# Designing a nanobody against a Paenibacillus DUF386 domain-containing protein

The target, a DUF386 domain-containing protein from Paenibacillus: MILGDIRNLDQEKHLYPSAVRRGLEYIMLHQLEDAPPGKYELESEEMFAIVQEYTTMPICGQQYESHYSYIDIQYLVSGMERIGWKRYDESLKISVNRLCEDDIQFYEDGFSLSETDKLSGKESWQREGSDLIMEPGLFAVFFPTDLHRPCGHVHRESRIRKIVIKIHRSLFMI

The starting nanobody (VHH): DVQLQASGGGSVQAGGSLRLSCVASQNLNSFVSMGWYRQVPGSQRERVALIAGRSKYYAGSVEGRFTISRDNAKNSIYLQMNNLKPEDSAVYYCRANYYGFYWGQGTQVTVSS

The site spanned helices, strands and loops of the target. On the helical side, binder Y37 and R95 held target D34, binder L50 and Y57 lay against target M28, and binder N29 made a backbone hydrogen bond to target R7. The binder's CDR3 also reached the target's strand residue V77 and loop residues M80, E135 and P136.

All structures and outcomes here were computed, and none was measured at the bench. Residues are numbered sequentially along each chain, not by an antibody scheme. Each candidate was compared with the best design so far, called the incumbent.

## 1. N97D

With N97D, predicted binding went down sharply. In CDR3, N97 had hydrogen-bonded to the backbone of target V77, whereas the mutant could not be placed reliably on the target. Aspartate resembles asparagine in shape but lacks its hydrogen-bond donor and carries a negative charge, probably unwelcome near a backbone carbonyl and target E33. The starting design remained the incumbent.

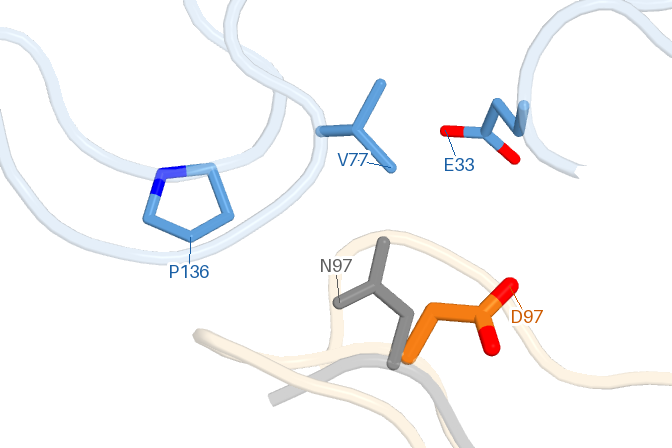
N97D overlaid on the incumbent's pose, with the old side chain in gray, the new one in orange, and target E33, V77 and P136 in blue. Throughout, dashed lines are the polar contacts of just the one model drawn; a bond that most other predictions lack is treated as absent in the text.

## 2. S30N

Checked in silico, S30N looked like a wash. Serine at this CDR1 position only grazed target R7, and asparagine did the same. Exchanging small polar side chains at the rim apparently mattered little, and S30 stayed.

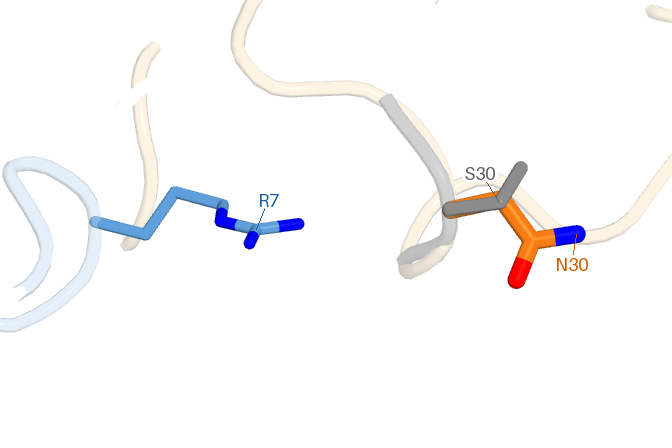
S30N beside target R7.

## 3. Y99R

The Y99R candidate, built from the incumbent, was predicted to bind neither more strongly nor more weakly. In CDR3, Y99 had rested against target M80, E135 and P136 and hydrogen-bonded to E135. Arginine merely brushed P136, and the bond from binder N97 to target V77 also disappeared.

The contacts do not explain why these losses were tolerated. They do suggest that N97D had suffered from more than a missing hydrogen bond. Y99 was retained.

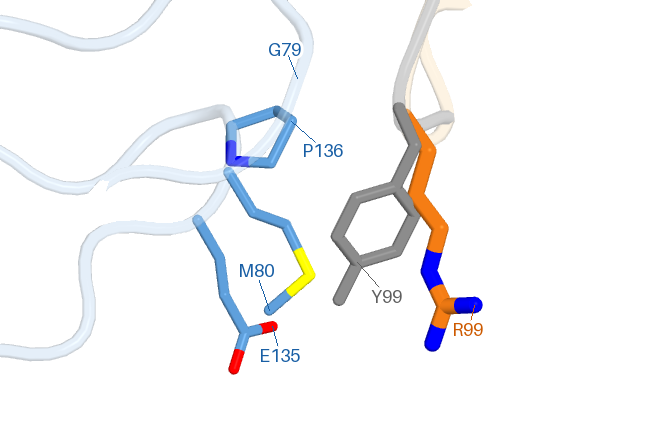
Y99R with target G79, M80, E135 and P136.

## 4. R95E

What happened with R95E was that modelled binding fell steeply. R95, in CDR3, had formed a salt bridge with target D34, and the mutant gave no trustworthy bound arrangement. Reversing the charge would set a carboxylate near target D34 and E33, plausibly turning attraction into repulsion. The mutation was dropped.

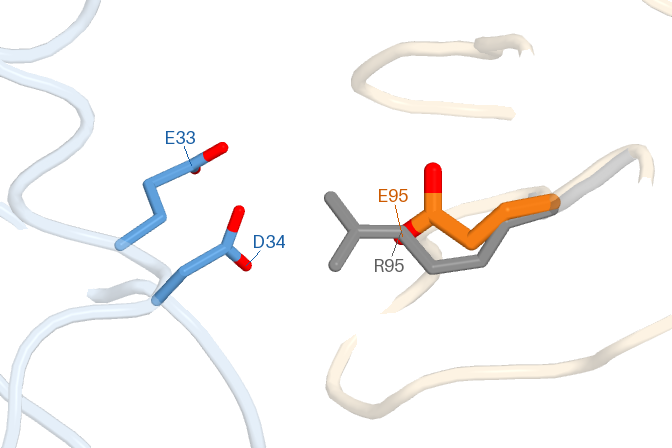
R95E overlaid on the incumbent's pose, near target E33 and D34.

## 5. S33V, S55P and Y57S

Tested in silico, S33V, S55P and Y57S together looked like a major downgrade. Binder S33 in CDR1 and S55 in CDR2 had only skimmed target E33 and D10, respectively, while Y57 in CDR2 had covered target M28 and L29. No dependable complex emerged for the candidate.

Removing the aromatic ring may have uncovered that hydrophobic patch, but proline could also have distorted CDR2, and valine could have suited its acidic neighbour poorly. The effects could not be separated, and none of the mutations was kept.

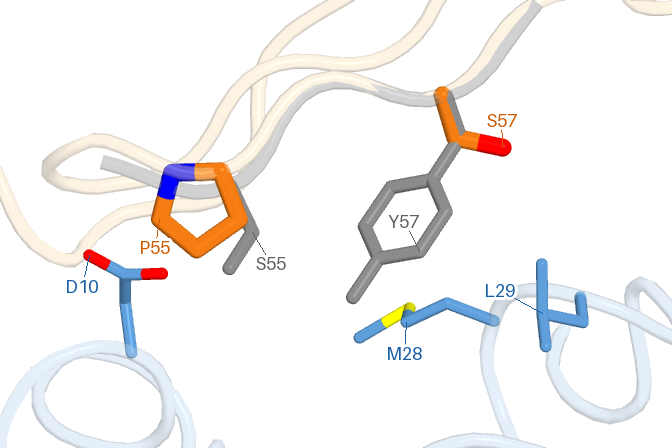
Y57S and S55P overlaid on the incumbent's pose, with target D10, M28 and L29.

## 6. R54Y

Made from the incumbent, the R54Y candidate was predicted to be about an equal binder. R54, in CDR2, had leaned on target D10 and Q11, whereas tyrosine just reached target R7. Elsewhere, binder N97 lost its hydrogen bond to target V77, and binder Y99 and F101 lost their packing against target E135 and V77, respectively. These losses had no evident cost, and the incumbent stood.

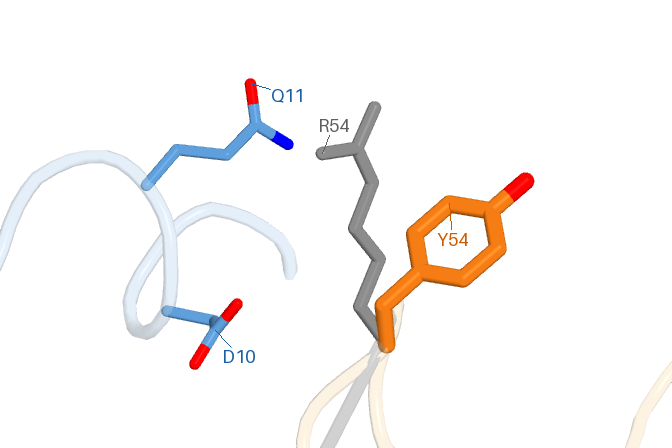
R54Y with target D10 and Q11.

## 7. A52V

With A52V, predicted binding went up. Alanine at this CDR2 position had made no consistent contact, but valine nestled against target I6, R7 and M28. Its extra methyl groups probably filled space against the helices, where isoleucine, methionine and the aliphatic stem of arginine offer a nonpolar surface. This candidate became the incumbent.

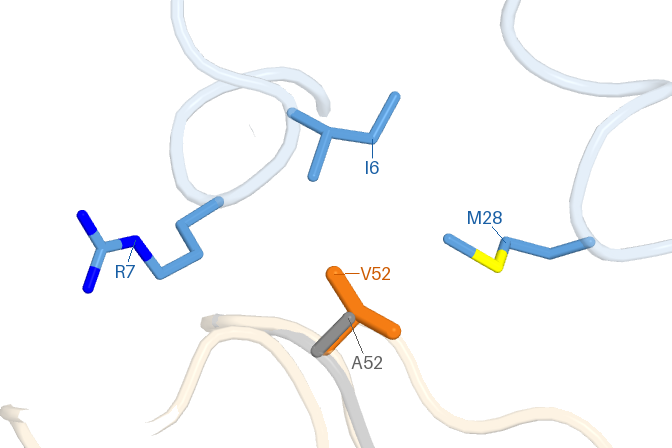
A52V with target I6, R7 and M28.

## 8. V32D, G53L and Y99R

Checked computationally, the combination of V32D, G53L and Y99R looked like a severe downgrade. Binder V32, in CDR1, had sat against target P136 and G137, binder G53 had grazed target R7, and binder Y99 had covered target M80, E135 and P136. The candidate had no reliable placement.

Y99R alone had been tolerated in the starting design, so suspicion fell more on a partly buried charge at 32 or added bulk at 53, though neither was isolated. The A52V design remained the incumbent.

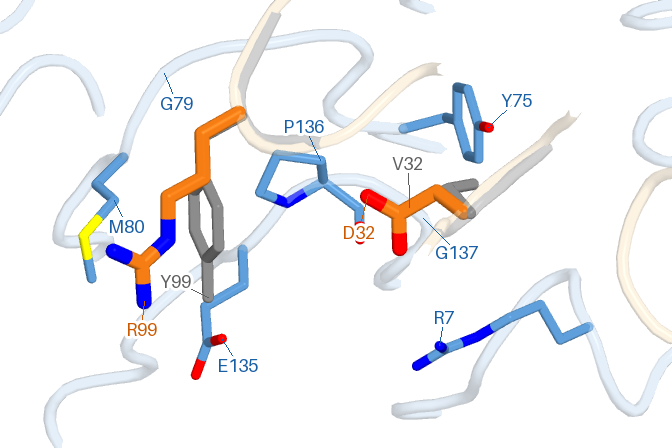
Y99R and V32D overlaid on the incumbent's pose, with target R7, Y75, G79, M80, E135, P136 and G137.

## 9. R54G

The R54G candidate was built from the incumbent, and its computed binding was neither stronger nor weaker. Arginine's packing against target D10 and Q11 gave way to glancing contact with target R7 and D10. Since both tyrosine and glycine could replace it, the long side chain probably contributed little overall. The incumbent was unchanged.

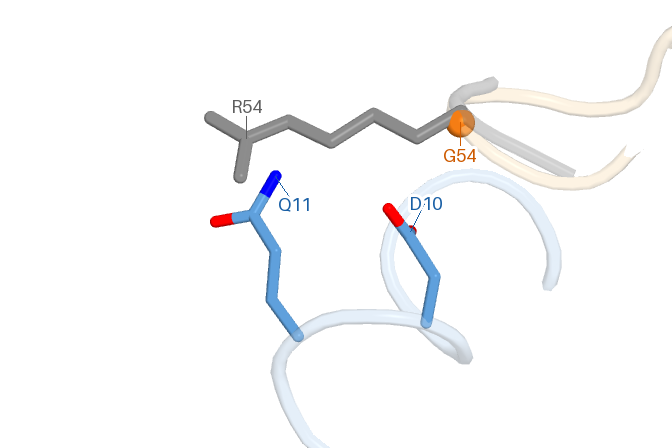
R54G with target D10 and Q11.

## 10. G100E

What happened with G100E was that modelled binding rose. Both glycine and glutamate at this CDR3 position hardly met target S78. However, neighbouring binder Y99 gained a backbone-to-backbone hydrogen bond with target G79, while binder R54 lost its packing against target D10.

The benefit may therefore have been indirect: replacing a flexible glycine can favor a loop shape that presents its backbone to the target. G100E joined A52V in the incumbent.

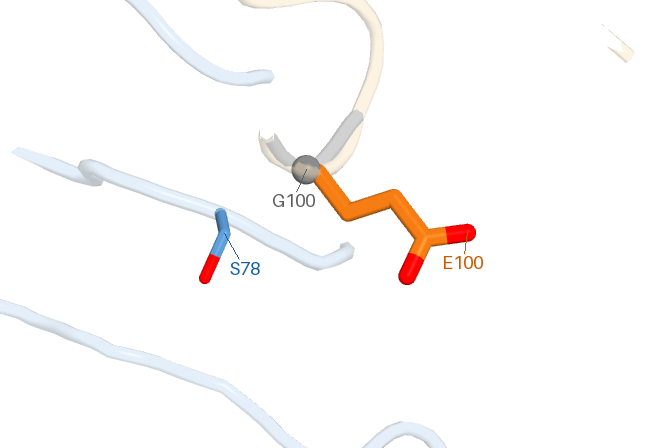
G100E beside target S78.

## 11. G53P

In silico, G53P looked like a large downgrade. Proline pressed against target R7, which glycine had only brushed, but binder V52 lost its own packing against that residue. Glycine can adopt backbone angles forbidden to proline, so the mutation may have bent CDR2 out of a useful shape. A new contact does not by itself signal improvement, and G53 stayed.

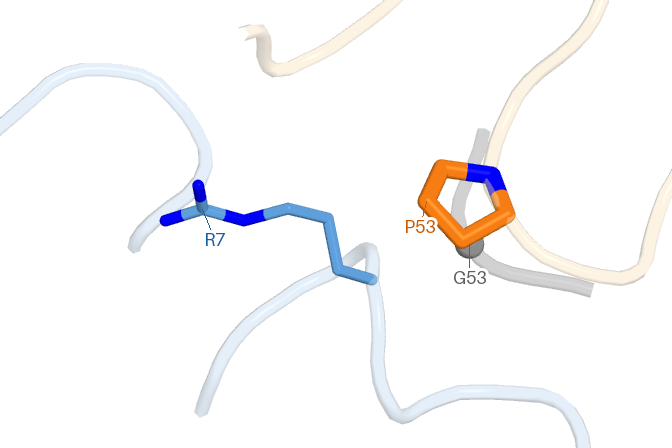
G53P beside target R7.

## 12. V52N, G53E and Y99L

The candidate carrying V52N, G53E and Y99L was predicted to be a far weaker binder than the incumbent. Binder V52 had fitted against target I6, R7 and M28, with binder G53 just touching R7. Binder Y99 had engaged target G79, M80, E135 and P136. The mutant's position on the target was too uncertain to read contacts from.

A polar amide on the hydrophobic patch and the loss of glycine at 53 were both plausible causes, and leucine at 99 may have contributed. All were discarded.

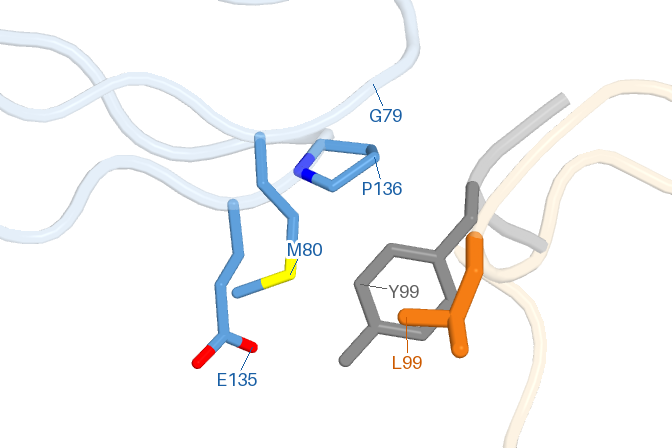
Y99L with target G79, M80, E135 and P136.

## 13. R54G, N97Q and E100Q

With R54G, N97Q and E100Q together, predicted binding went up. Binder Q97 preserved the hydrogen bond to the backbone of target V77, since glutamine keeps the amide that aspartate lacks. Binder Q100 lightly touched target G79 and R159 as well as S78. Binder position 54 traded packing on target Q11 for faint contact with R7 and D10, and binder V52 lost its packing against target R7 and M28.

The contacts offered no clear reason for the gain. R54G had been neutral earlier, hinting that a longer amide at 97 or removal of the charge at 100 helped, but no single mutation could be credited. All three entered the incumbent.

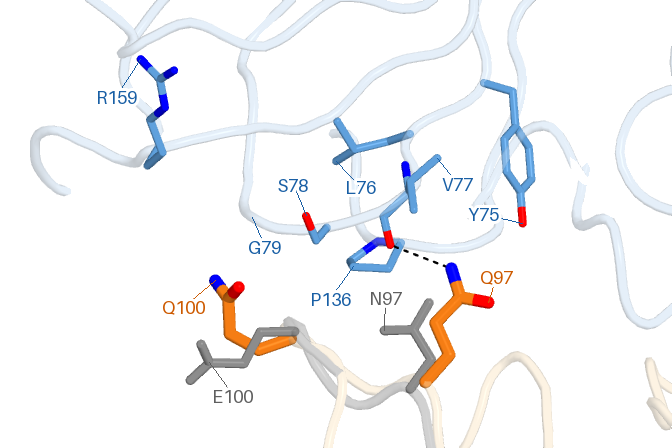
N97Q and E100Q with target Y75, L76, V77, S78, G79, P136 and R159.

## 14. Y99K

Checked in silico, Y99K looked like an even trade. Lysine kept the backbone hydrogen bond with target G79 but gave up tyrosine's contacts with target M80, E135 and P136. As with arginine, a positive charge in the vicinity of E135 may have compensated, although no salt bridge appeared. The incumbent kept Y99.

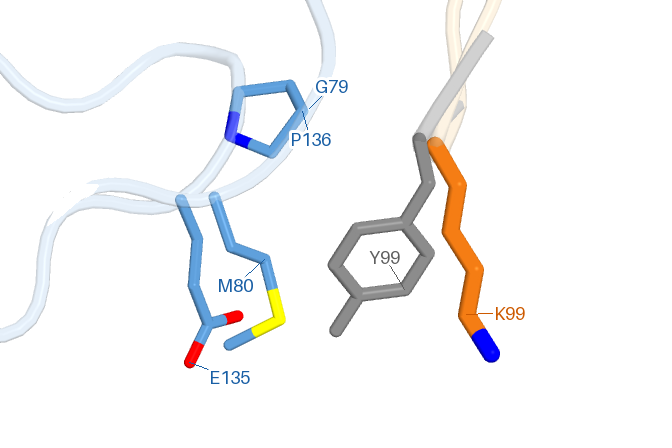
Y99K with target G79, M80, E135 and P136.

## 15. G54S

Built from the incumbent, the G54S candidate was expected to bind about as well. Serine hydrogen-bonded to target D10, which glycine had only skimmed, while binder L50 lost its packing against target M28. A hydrogen bond at the rim competes with water and may have added little, consistent with this position's tolerance of other side chains. G54 stayed.

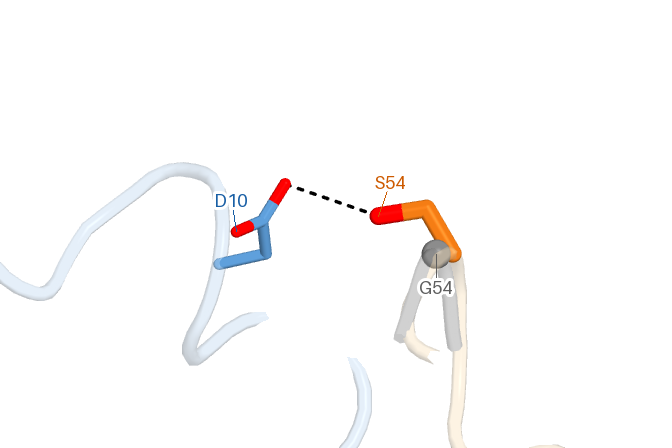
G54S beside target D10.

## 16. S30R

With S30R, predicted binding stayed put. Arginine, like serine, made only marginal contact with target R7. The like charges presumably had room to avoid each other, and the mutation was not adopted.

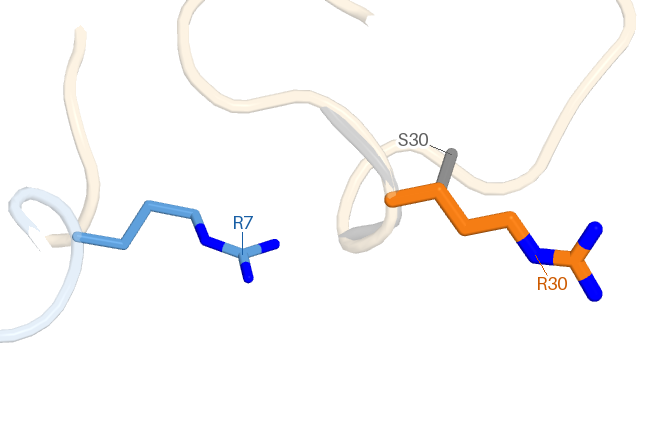
S30R beside target R7.

## The final design and what the target wants

The best design overall was candidate 13: DVQLQASGGGSVQAGGSLRLSCVASQNLNSFVSMGWYRQVPGSQRERVALIVGGSKYYAGSVEGRFTISRDNAKNSIYLQMNNLKPEDSAVYYCRAQYYQFYWGQGTQVTVSS

It differed from the start by A52V, R54G, N97Q and G100Q. Its predicted binding was far better, and its interface was modelled with confidence.

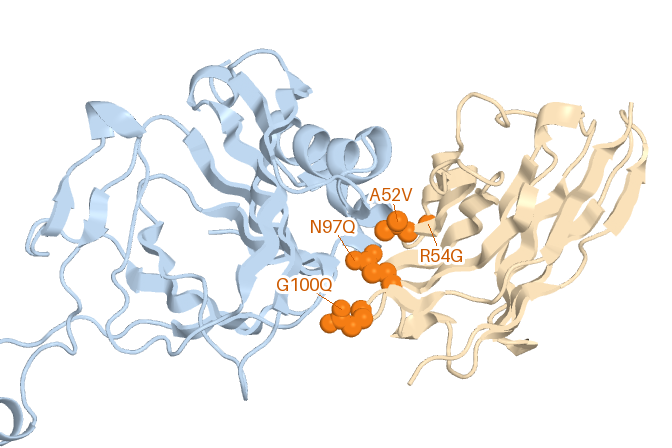
The whole final complex, with the target in pale blue, the binder in pale orange, and side chains that differ from the start as orange spheres.

Opposite target E33 and D34, the predictions favored positive charge. Binder R95 paired with D34, supported by framework Y37, and framework R47 paired with E33. Against the target's hydrophobic helical patch, they favored a compact nonpolar side chain at binder 52, which met I6, while binder L50 and Y57 covered M28 and L29. Binder N29, V32 and F101 also contacted the target, though none was tested alone.

Along the target's V77 to G79 stretch, the predictions favored a neutral amide at binder 97 and glutamate or glutamine in place of glycine at 100. Tyrosine at 99 made broad contact, but lysine and arginine served about as well, and binder positions 30 and 54 tolerated varied side chains.

The clearest things to avoid were acidic residues at binder 95 or 97 and proline at 53. On the weaker evidence of combined mutations, the predictions also favored keeping binder 32 and 52 nonpolar, 53 as glycine and 57 aromatic.